# Tuning a nanobody against a Streptomyces CdiI domain protein

The target was a CdiI immunity protein domain-containing protein from Streptomyces. The site was mostly helical, mixing aromatic and aliphatic side chains with charged ones. Nothing here was measured: every structure and outcome came from a prediction model.

Target sequence: MTAMAVSPATRQLCDAMFPDDEAASVLALLDLYTGAECERVHQAVIRLSGGRLGRLRIWLDEAKRNPETVLWFGESPSDVSQDTHTFGVEFINGFLDRHLDTPAEPTGE

Starting nanobody: QVQLVESGGGLVQPGRSLRLSCAASGYTLSNAYVAWYRQAPGKQRELVASILASGITNYADSVKGRFTISRDNGKNTVYLQMNSLKPEDTAVYYCNVKTNKYWGQGTQVTVSS

Computed backbone of the complex, before any changes:
């Protein structure tokens, strides 16, 4: 279980984005980040994941290094055009999807 | 205060290479999302390459296989290696950190015979 309970808003977002049989996995992955702005970061990575666990893991790892990046991409900042922000998200997620869809890399220990 | 200084631009012939540098002061690049943008006359600024804190790199389709973004944390610097340059790569190149908050002044790249 997480070190912190997820809020009702975060749980609702998880339920909207992921199938019911992935709920435990999503909660376990969210526990990878317990740092600054935790609830905001959790919600941002859920949005960025588009319901893909592989993306969720990668964005959470990025948040451990720099949560500001994750918040910027996941919260649609008002100081840039929506088209520019959407392109940036798709630029990165397109790369992640190609790597997640590629036959196994040895990332296991 | 945060300052970004781009360098390494110039006038080169098609097919040649340049290495751009983005050196930061007042901001640590080691965990930053850093992006290179370019702007040609009369065009909007476009994203060319980026590097995440995790080291994952991304490229626009027009530069894939020719450009490489990299980071040297010991020098607090990010590079853009540009190989096989084309006239279409002519632009002012900008580095950007903190997701569009801090920009350098840019460095001109001109690819022309």
């Amino acid at each position: 279980m997480t070190a912190m309970a997820v809020s009702p808003a975060t749980r609702q977002l998880c339920d909207a984005m992921f199938p019911d049989d992935e709920a435990a996995s999503v909660l376990a992955l969210l526990d990878l980040y317990t740092g600054a702005e935790c609830e905001r970061v959790h919600q941002a990575v859920i949005r960025l994941s588009g319901g893909r666990l592989g993306r969720l893991r990668i964005w959470l790892d990025e948040a451990k290094r720099n949560p500001e990046t994750v918040l910027w991409f996941g919260e649609s900042p008002s100081d840039v055009s929506q088209d520019t922000h959407t392109f940036g998200v798709e630029f990165i997620n397109g790369f992640l999807d190609r790597h997640l869809d590629t036959p196994a890399e040895p990332t296991g220990e | 205060q945060v300052q970004l200084v781009e360098s390494g631009g110039g006038l080169v012939q098609p097919g040649r290479s340049l290495r751009l540098s983005c050196a930061a002061s007042g901001y640590t690049l080691s965990n930053a999302y850093v992006a290179w943008y370019r702007q040609a006359p009369g065009k909007q600024r476009e994203l060319v390459a980026s590097i995440l804190a995790s080291g994952i790199t991304n490229y626009a389709d027009s530069v894939k296989g020719r450009f490489t973004i990299s980071r040297d944390n010991g020098k607090n610097t990010v590079y853009l290696q540009m190989n096989s340059l084309k006239p279409e790569d002519t632009a002012v190149y900008y580095c950007n950190v903190k997701t569009n908050k801090y920009w350098g002044q840019g460095t001109q790249v001109t690819v022309s015979s």

Residues are numbered sequentially along each chain, not by an antibody scheme. Every swap was made in the nanobody, on the working design, meaning the best one so far.

## 1. N58S

Asn58 in CDR2 lay against the target's Phe91, Ile92 and Phe95. With serine there, predicted binding was stronger, and this became the working design. Ser58 kept only the Phe95 contact, and nanobody Ser54 stopped packing on target Arg65. Perhaps a polar amide had suited this greasy patch poorly.

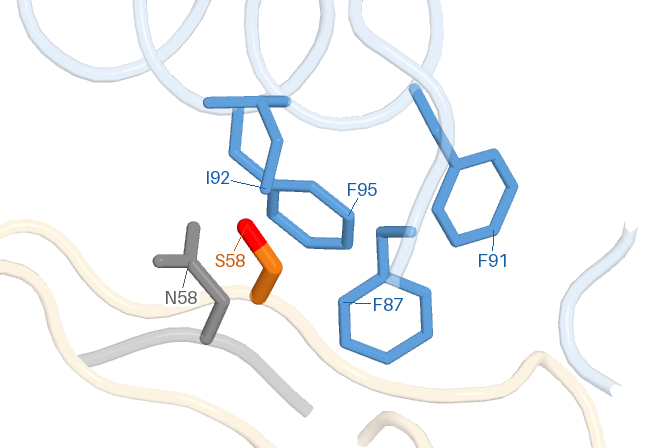
N58S near target Phe91, Ile92 and Phe95, with the old side chain gray, the new one orange and target residues blue. Only one of the repeated predictions is pictured each time, with dashes for its possible hydrogen bonds; the description keeps to bonds found in a majority of the models.

## 2. L52F

Leu52, also in CDR2, rested on target Glu62. Phenylalanine scored far below the working design. No reliable pose emerged, so the contacts offered no explanation.

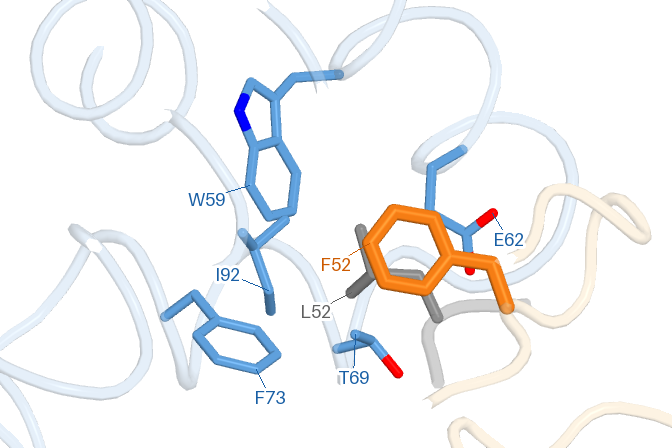
L52F with target Trp59, Glu62 and Ile92.

## 3. N31T and L52F

The same Leu52 swap was paired with one at CDR1's Asn31, which touched target Arg65 and made a backbone hydrogen bond to Asn66. The pair was predicted to be very damaging, with no dependable pose. L52F had done that alone, so little could be learned about threonine.

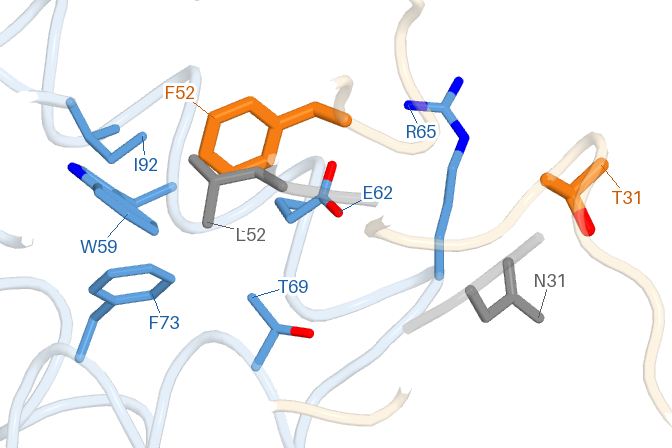
N31T and L52F with target Glu62, Arg65 and Asn66.

## 4. Y33F and L52V

Tyr33 in CDR1 packed against target Thr69 and Phe73, and Leu52 against Glu62. Predicted binding was far weaker after these swaps, and the binding mode uncertain. Either the missing hydroxyl or the shorter side chain could have been responsible.

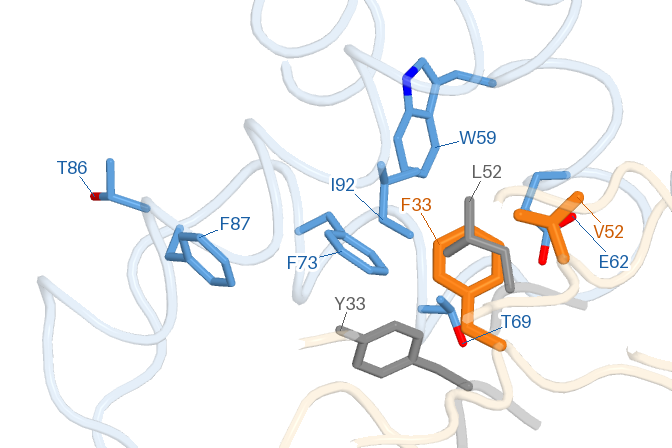
Y33F and L52V with target Glu62, Thr69 and Phe73.

## 5. S50D and S58T

In CDR2, Ser50 touched target Phe87 and Ser58 touched Phe95. This mutant was computed to be unfavorable. Both new residues reached target Phe91, and Thr58 kept Phe95, while nanobody Asn31 lost Arg65. A carboxylate beside aromatic rings may have been costly, though the swaps were not separated.

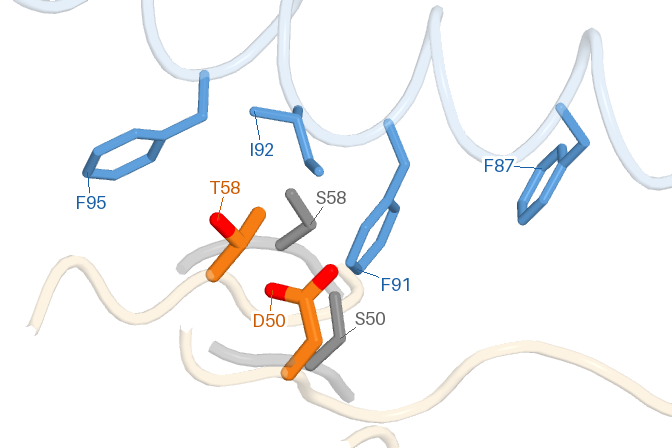
S50D and S58T with target Phe87, Phe91 and Phe95.

## 6. L52K and T57I

Leu52 leaned on target Glu62, while CDR2's Thr57 only grazed Phe95. The double swap was predicted to destabilize the complex severely. Lysine might in principle pair with the glutamate, but no trustworthy pose was available to show it.

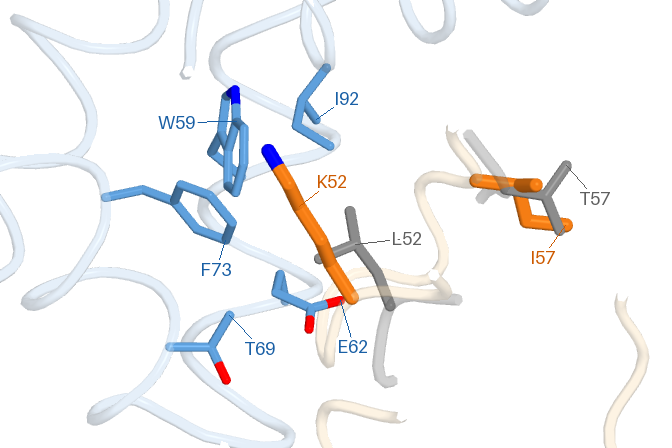
L52K and T57I laid onto the earlier design's pose, with target Trp59, Glu62 and Ile92.

## 7. A32S and Y33P

In CDR1, Ala32 brushed target Asn66, and Tyr33 met Thr69 and Phe73. The mutant scored far below the working design and could not be placed with confidence. Proline removes the aromatic ring and constrains the backbone, a plausible but unisolated cause.

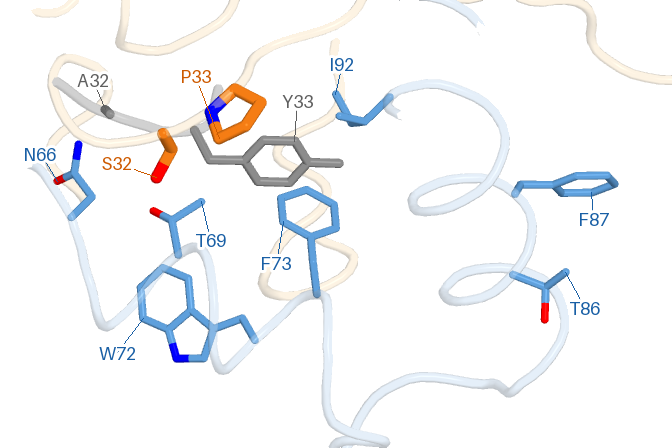
A32S and Y33P with target Asn66, Thr69 and Phe73.

## 8. N31L and S50D

Asn31 contacted target Arg65 and Asn66, and Ser50 contacted Phe87. Predicted binding was weaker. Leu31 kept the backbone hydrogen bond to Asn66 but lost Arg65, and Asp50 sat against Phe91 and Ile92. Both Asp50 mutants had now fallen behind, consistent with a penalty for burying charge, although each carried a second swap.

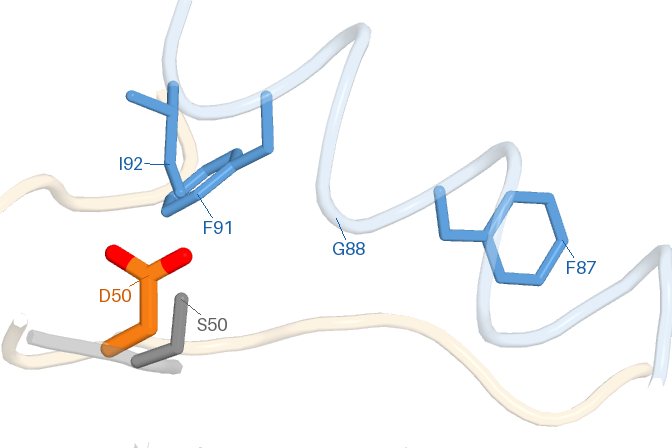
S50D with target Phe87, Phe91 and Ile92.

## 9. S50T

Ser50, next to target Phe87, was changed alone. Threonine was predicted to be tolerated, scoring about level, and the working design stayed as it was. Thr50 packed on target Phe91. Nanobody Arg45 gained a salt bridge to target Asp83, and Ala60 and Asn100 gained contacts with target Phe91 and Thr84. Meanwhile nanobody Asn31 and Leu47 lost Arg65 and Phe87, so gains and losses may have canceled.

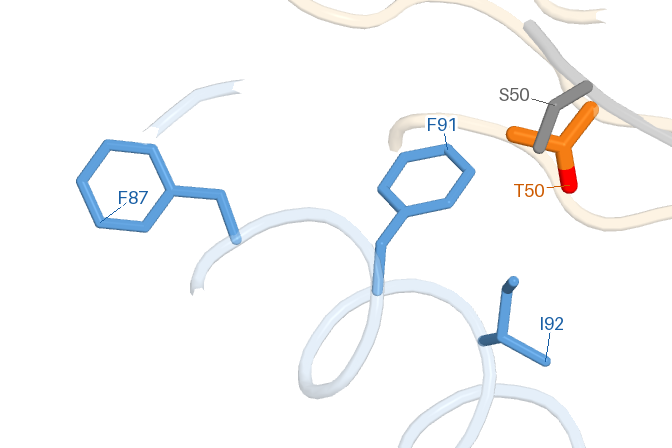
S50T with target Phe87, Phe91 and Ile92.

## 10. S50P

Proline was next in place of Ser50, the neighbor of target Phe87. It was computed to be highly unfavorable and gave no credible pose. Lacking a backbone NH, it may have disturbed the strand leading into the CDR2 loop.

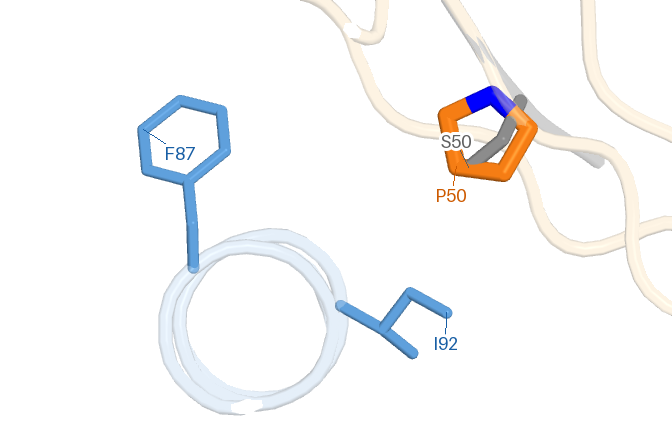
S50P with target Phe87 and Ile92.

## 11. Y33S and Y59F

Tyr33 lay on target Thr69 and Phe73, and CDR2's Tyr59 on Phe95. Predicted binding became far weaker, with the pose unresolved. Serine would leave much of the Tyr33 space empty, but Y59F could also have contributed.

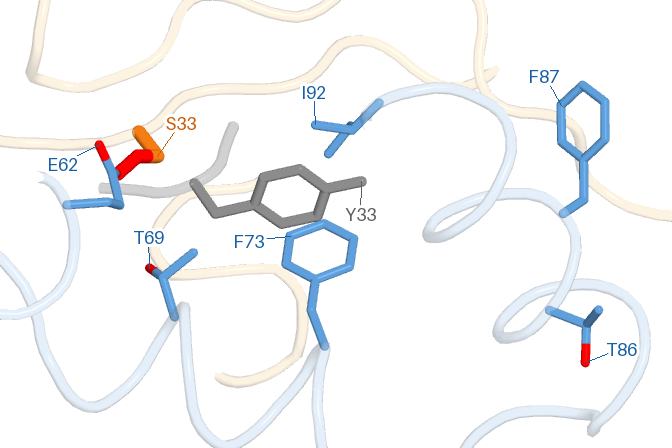
Y33S with target Thr69, Phe73 and Ile92.

## 12. A53T and T57I

Ala53 in CDR2 hydrogen-bonded through its backbone to target Glu62 and packed on Arg65; Thr57 skimmed Phe95. Together the swaps were predicted to be very damaging, and no firm pose resulted. A branched residue might have crowded that hydrogen bond, though T57I was also in mutant 6.

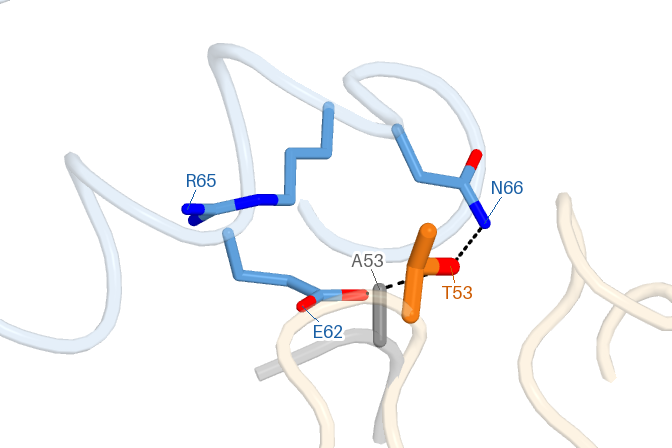
A53T with target Glu62, Arg65 and Asn66.

## 13. L52A and Y59F

Leu52 touched target Glu62, and Tyr59 touched Phe95. This combination scored far below the working design, without a convincing pose. Lost packing at position 52 was one possible cause, and the missing hydroxyl at 59 another.

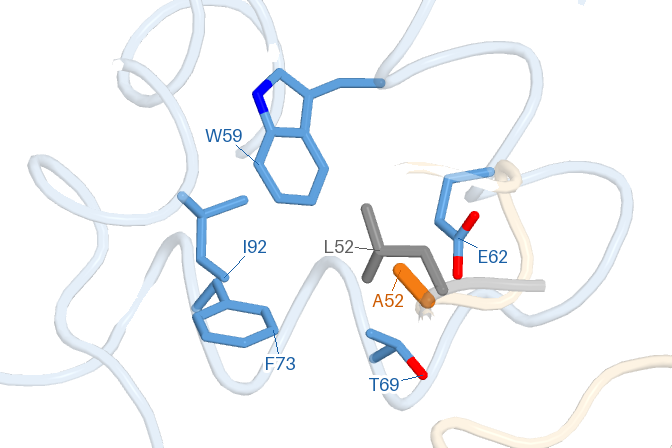
L52A laid onto the earlier design's pose, with target Trp59, Glu62 and Ile92.

## 14. T57A and T99V

Thr57 made slight contact with target Phe95, and Thr99 in CDR3 packed on Trp72. The pair was predicted to stabilize the complex, and both swaps entered the working design. Ala57 still only grazed Phe95, whereas Val99 reached both Trp72 and Phe73. Nanobody Ser54 also regained Arg65. Trading a hydroxyl for a methyl beside aromatic rings made chemical sense, but neither swap was tested alone.

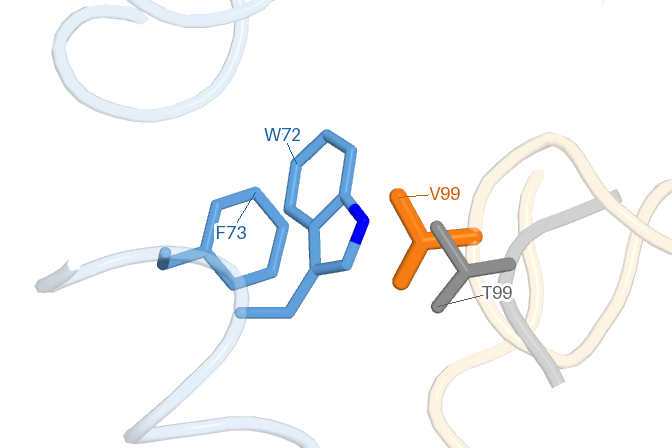
T99V with target Trp72 and Phe73.

## 15. L52F

In the updated working design, Leu52 touched target Trp59, Glu62 and Ile92. Phenylalanine was computed to be unfavorable, though less so than before. It added target Ile58, and nanobody Val99 gained Thr69. However, nanobody Ser54 lost its hydrogen bonds to Glu62, and Leu47 lost Phe87. In this setting, the larger ring seemed to gain packing at its neighbors' expense.

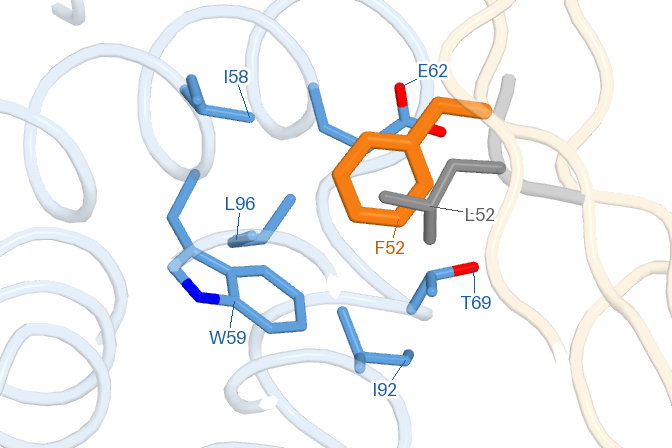
L52F with target Ile58, Trp59, Glu62 and Ile92.

## 16. Y33L and S50T

Tyr33 packed on target Thr69, Phe73 and Ile92, while Ser50 just reached Phe91 and Ile92. The swaps were predicted to destabilize the complex greatly, leaving no reliable pose. Since S50T had been tolerated in an earlier background, losing the tyrosine was the likelier cause.

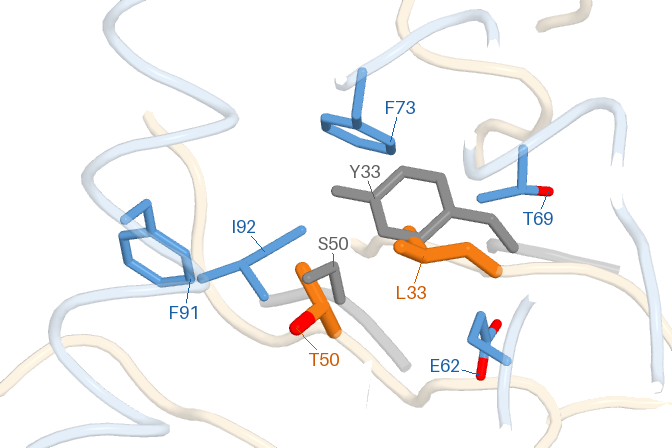
Y33L and S50T with target Thr69, Phe73, Phe91 and Ile92.

## 17. L52G and Y59F

Leu52 sat against target Trp59, Glu62 and Ile92, and Tyr59 against Phe95. Predicted binding was far weaker, and the placement doubtful. Glycine would strip away the side-chain packing and loosen the loop, but Y59F again clouded the reading.

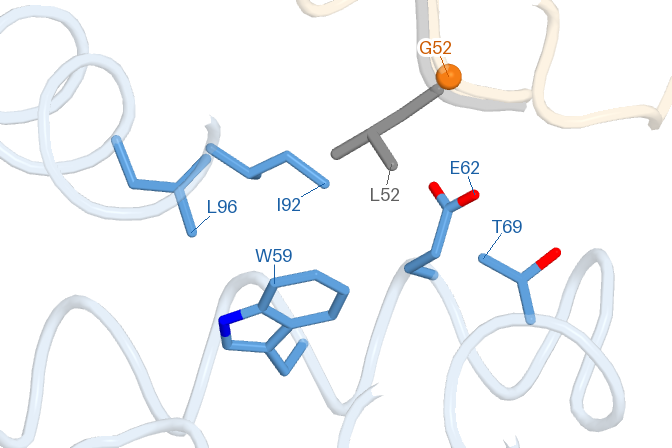
L52G laid onto the earlier design's pose, with target Trp59, Glu62 and Ile92.

## 18. L52F and S58F

Leu52 contacted target Trp59, Glu62 and Ile92, and Ser58 contacted Phe91 and Phe95. Two phenylalanines were predicted to be advantageous, and both were kept. Phe52 again added target Ile58, while Phe58 spanned Phe91, Ile92, Phe95 and Leu96. Framework Asp61 gained a salt bridge to target Arg98.

The only difference from mutant 15 was S58F, so that swap turned the result around, probably by covering the hydrophobic patch more fully than serine had. Whether it needed Phe52 was untested.

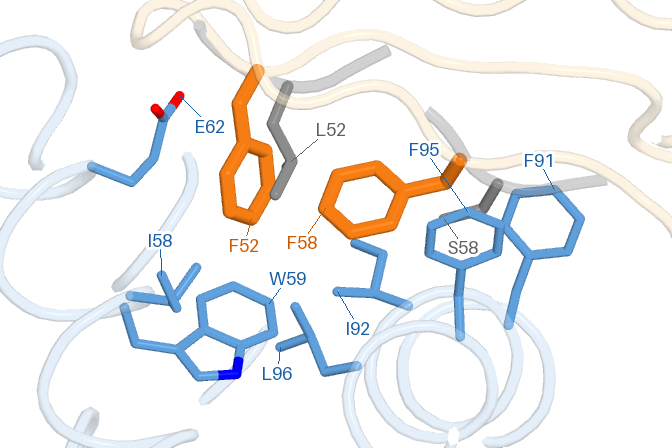
L52F and S58F with target Trp59, Phe91, Ile92, Phe95 and Leu96.

## What the target wants from a binder

The best design was mutant 18, carrying L52F, T57A, N58F and T99V relative to the start. It scored far above the starting nanobody, with a confidently predicted interface.

Final sequence: QVQLVESGGGLVQPGRSLRLSCAASGYTLSNAYVAWYRQAPGKQRELVASIFASGIAFYADSVKGRFTISRDNGKNTVYLQMNSLKPEDTAVYYCNVKVNKYWGQGTQVTVSS

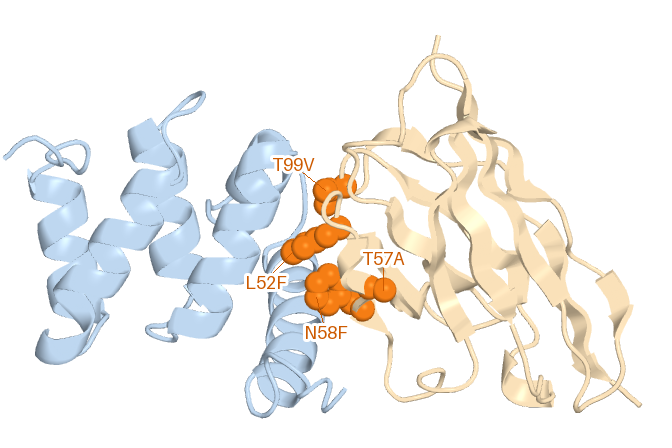
The final complex, with the target pale blue, the nanobody pale orange and the changed side chains as orange spheres.

The predictions favored hydrophobic coverage, led by CDR2. Nanobody Phe58 suited the target's Phe91, Ile92, Phe95 and Leu96. Position 52 favored a sizable nonpolar residue near target Trp59 and Ile92: leucine, or phenylalanine when Phe58 accompanied it. Val99, introduced with Ala57, met target Trp72 and Phe73. Tyr33 and Tyr59 looked worth keeping, since every mutant altering either scored far lower, though always with a second swap.

Polar contacts completed the modelled interface. The backbones of nanobody Asn31, Ala53 and Ser54 bonded to target Asn66 or Glu62, and nanobody Asp61 and Lys98 paired with target Arg98 and Glu68, respectively.

At nanobody position 50, the predictions favored serine or threonine and argued against proline. On the weaker evidence of paired swaps, they also discouraged aspartate at 50, small or charged residues at 52, threonine at 53 and isoleucine at 57.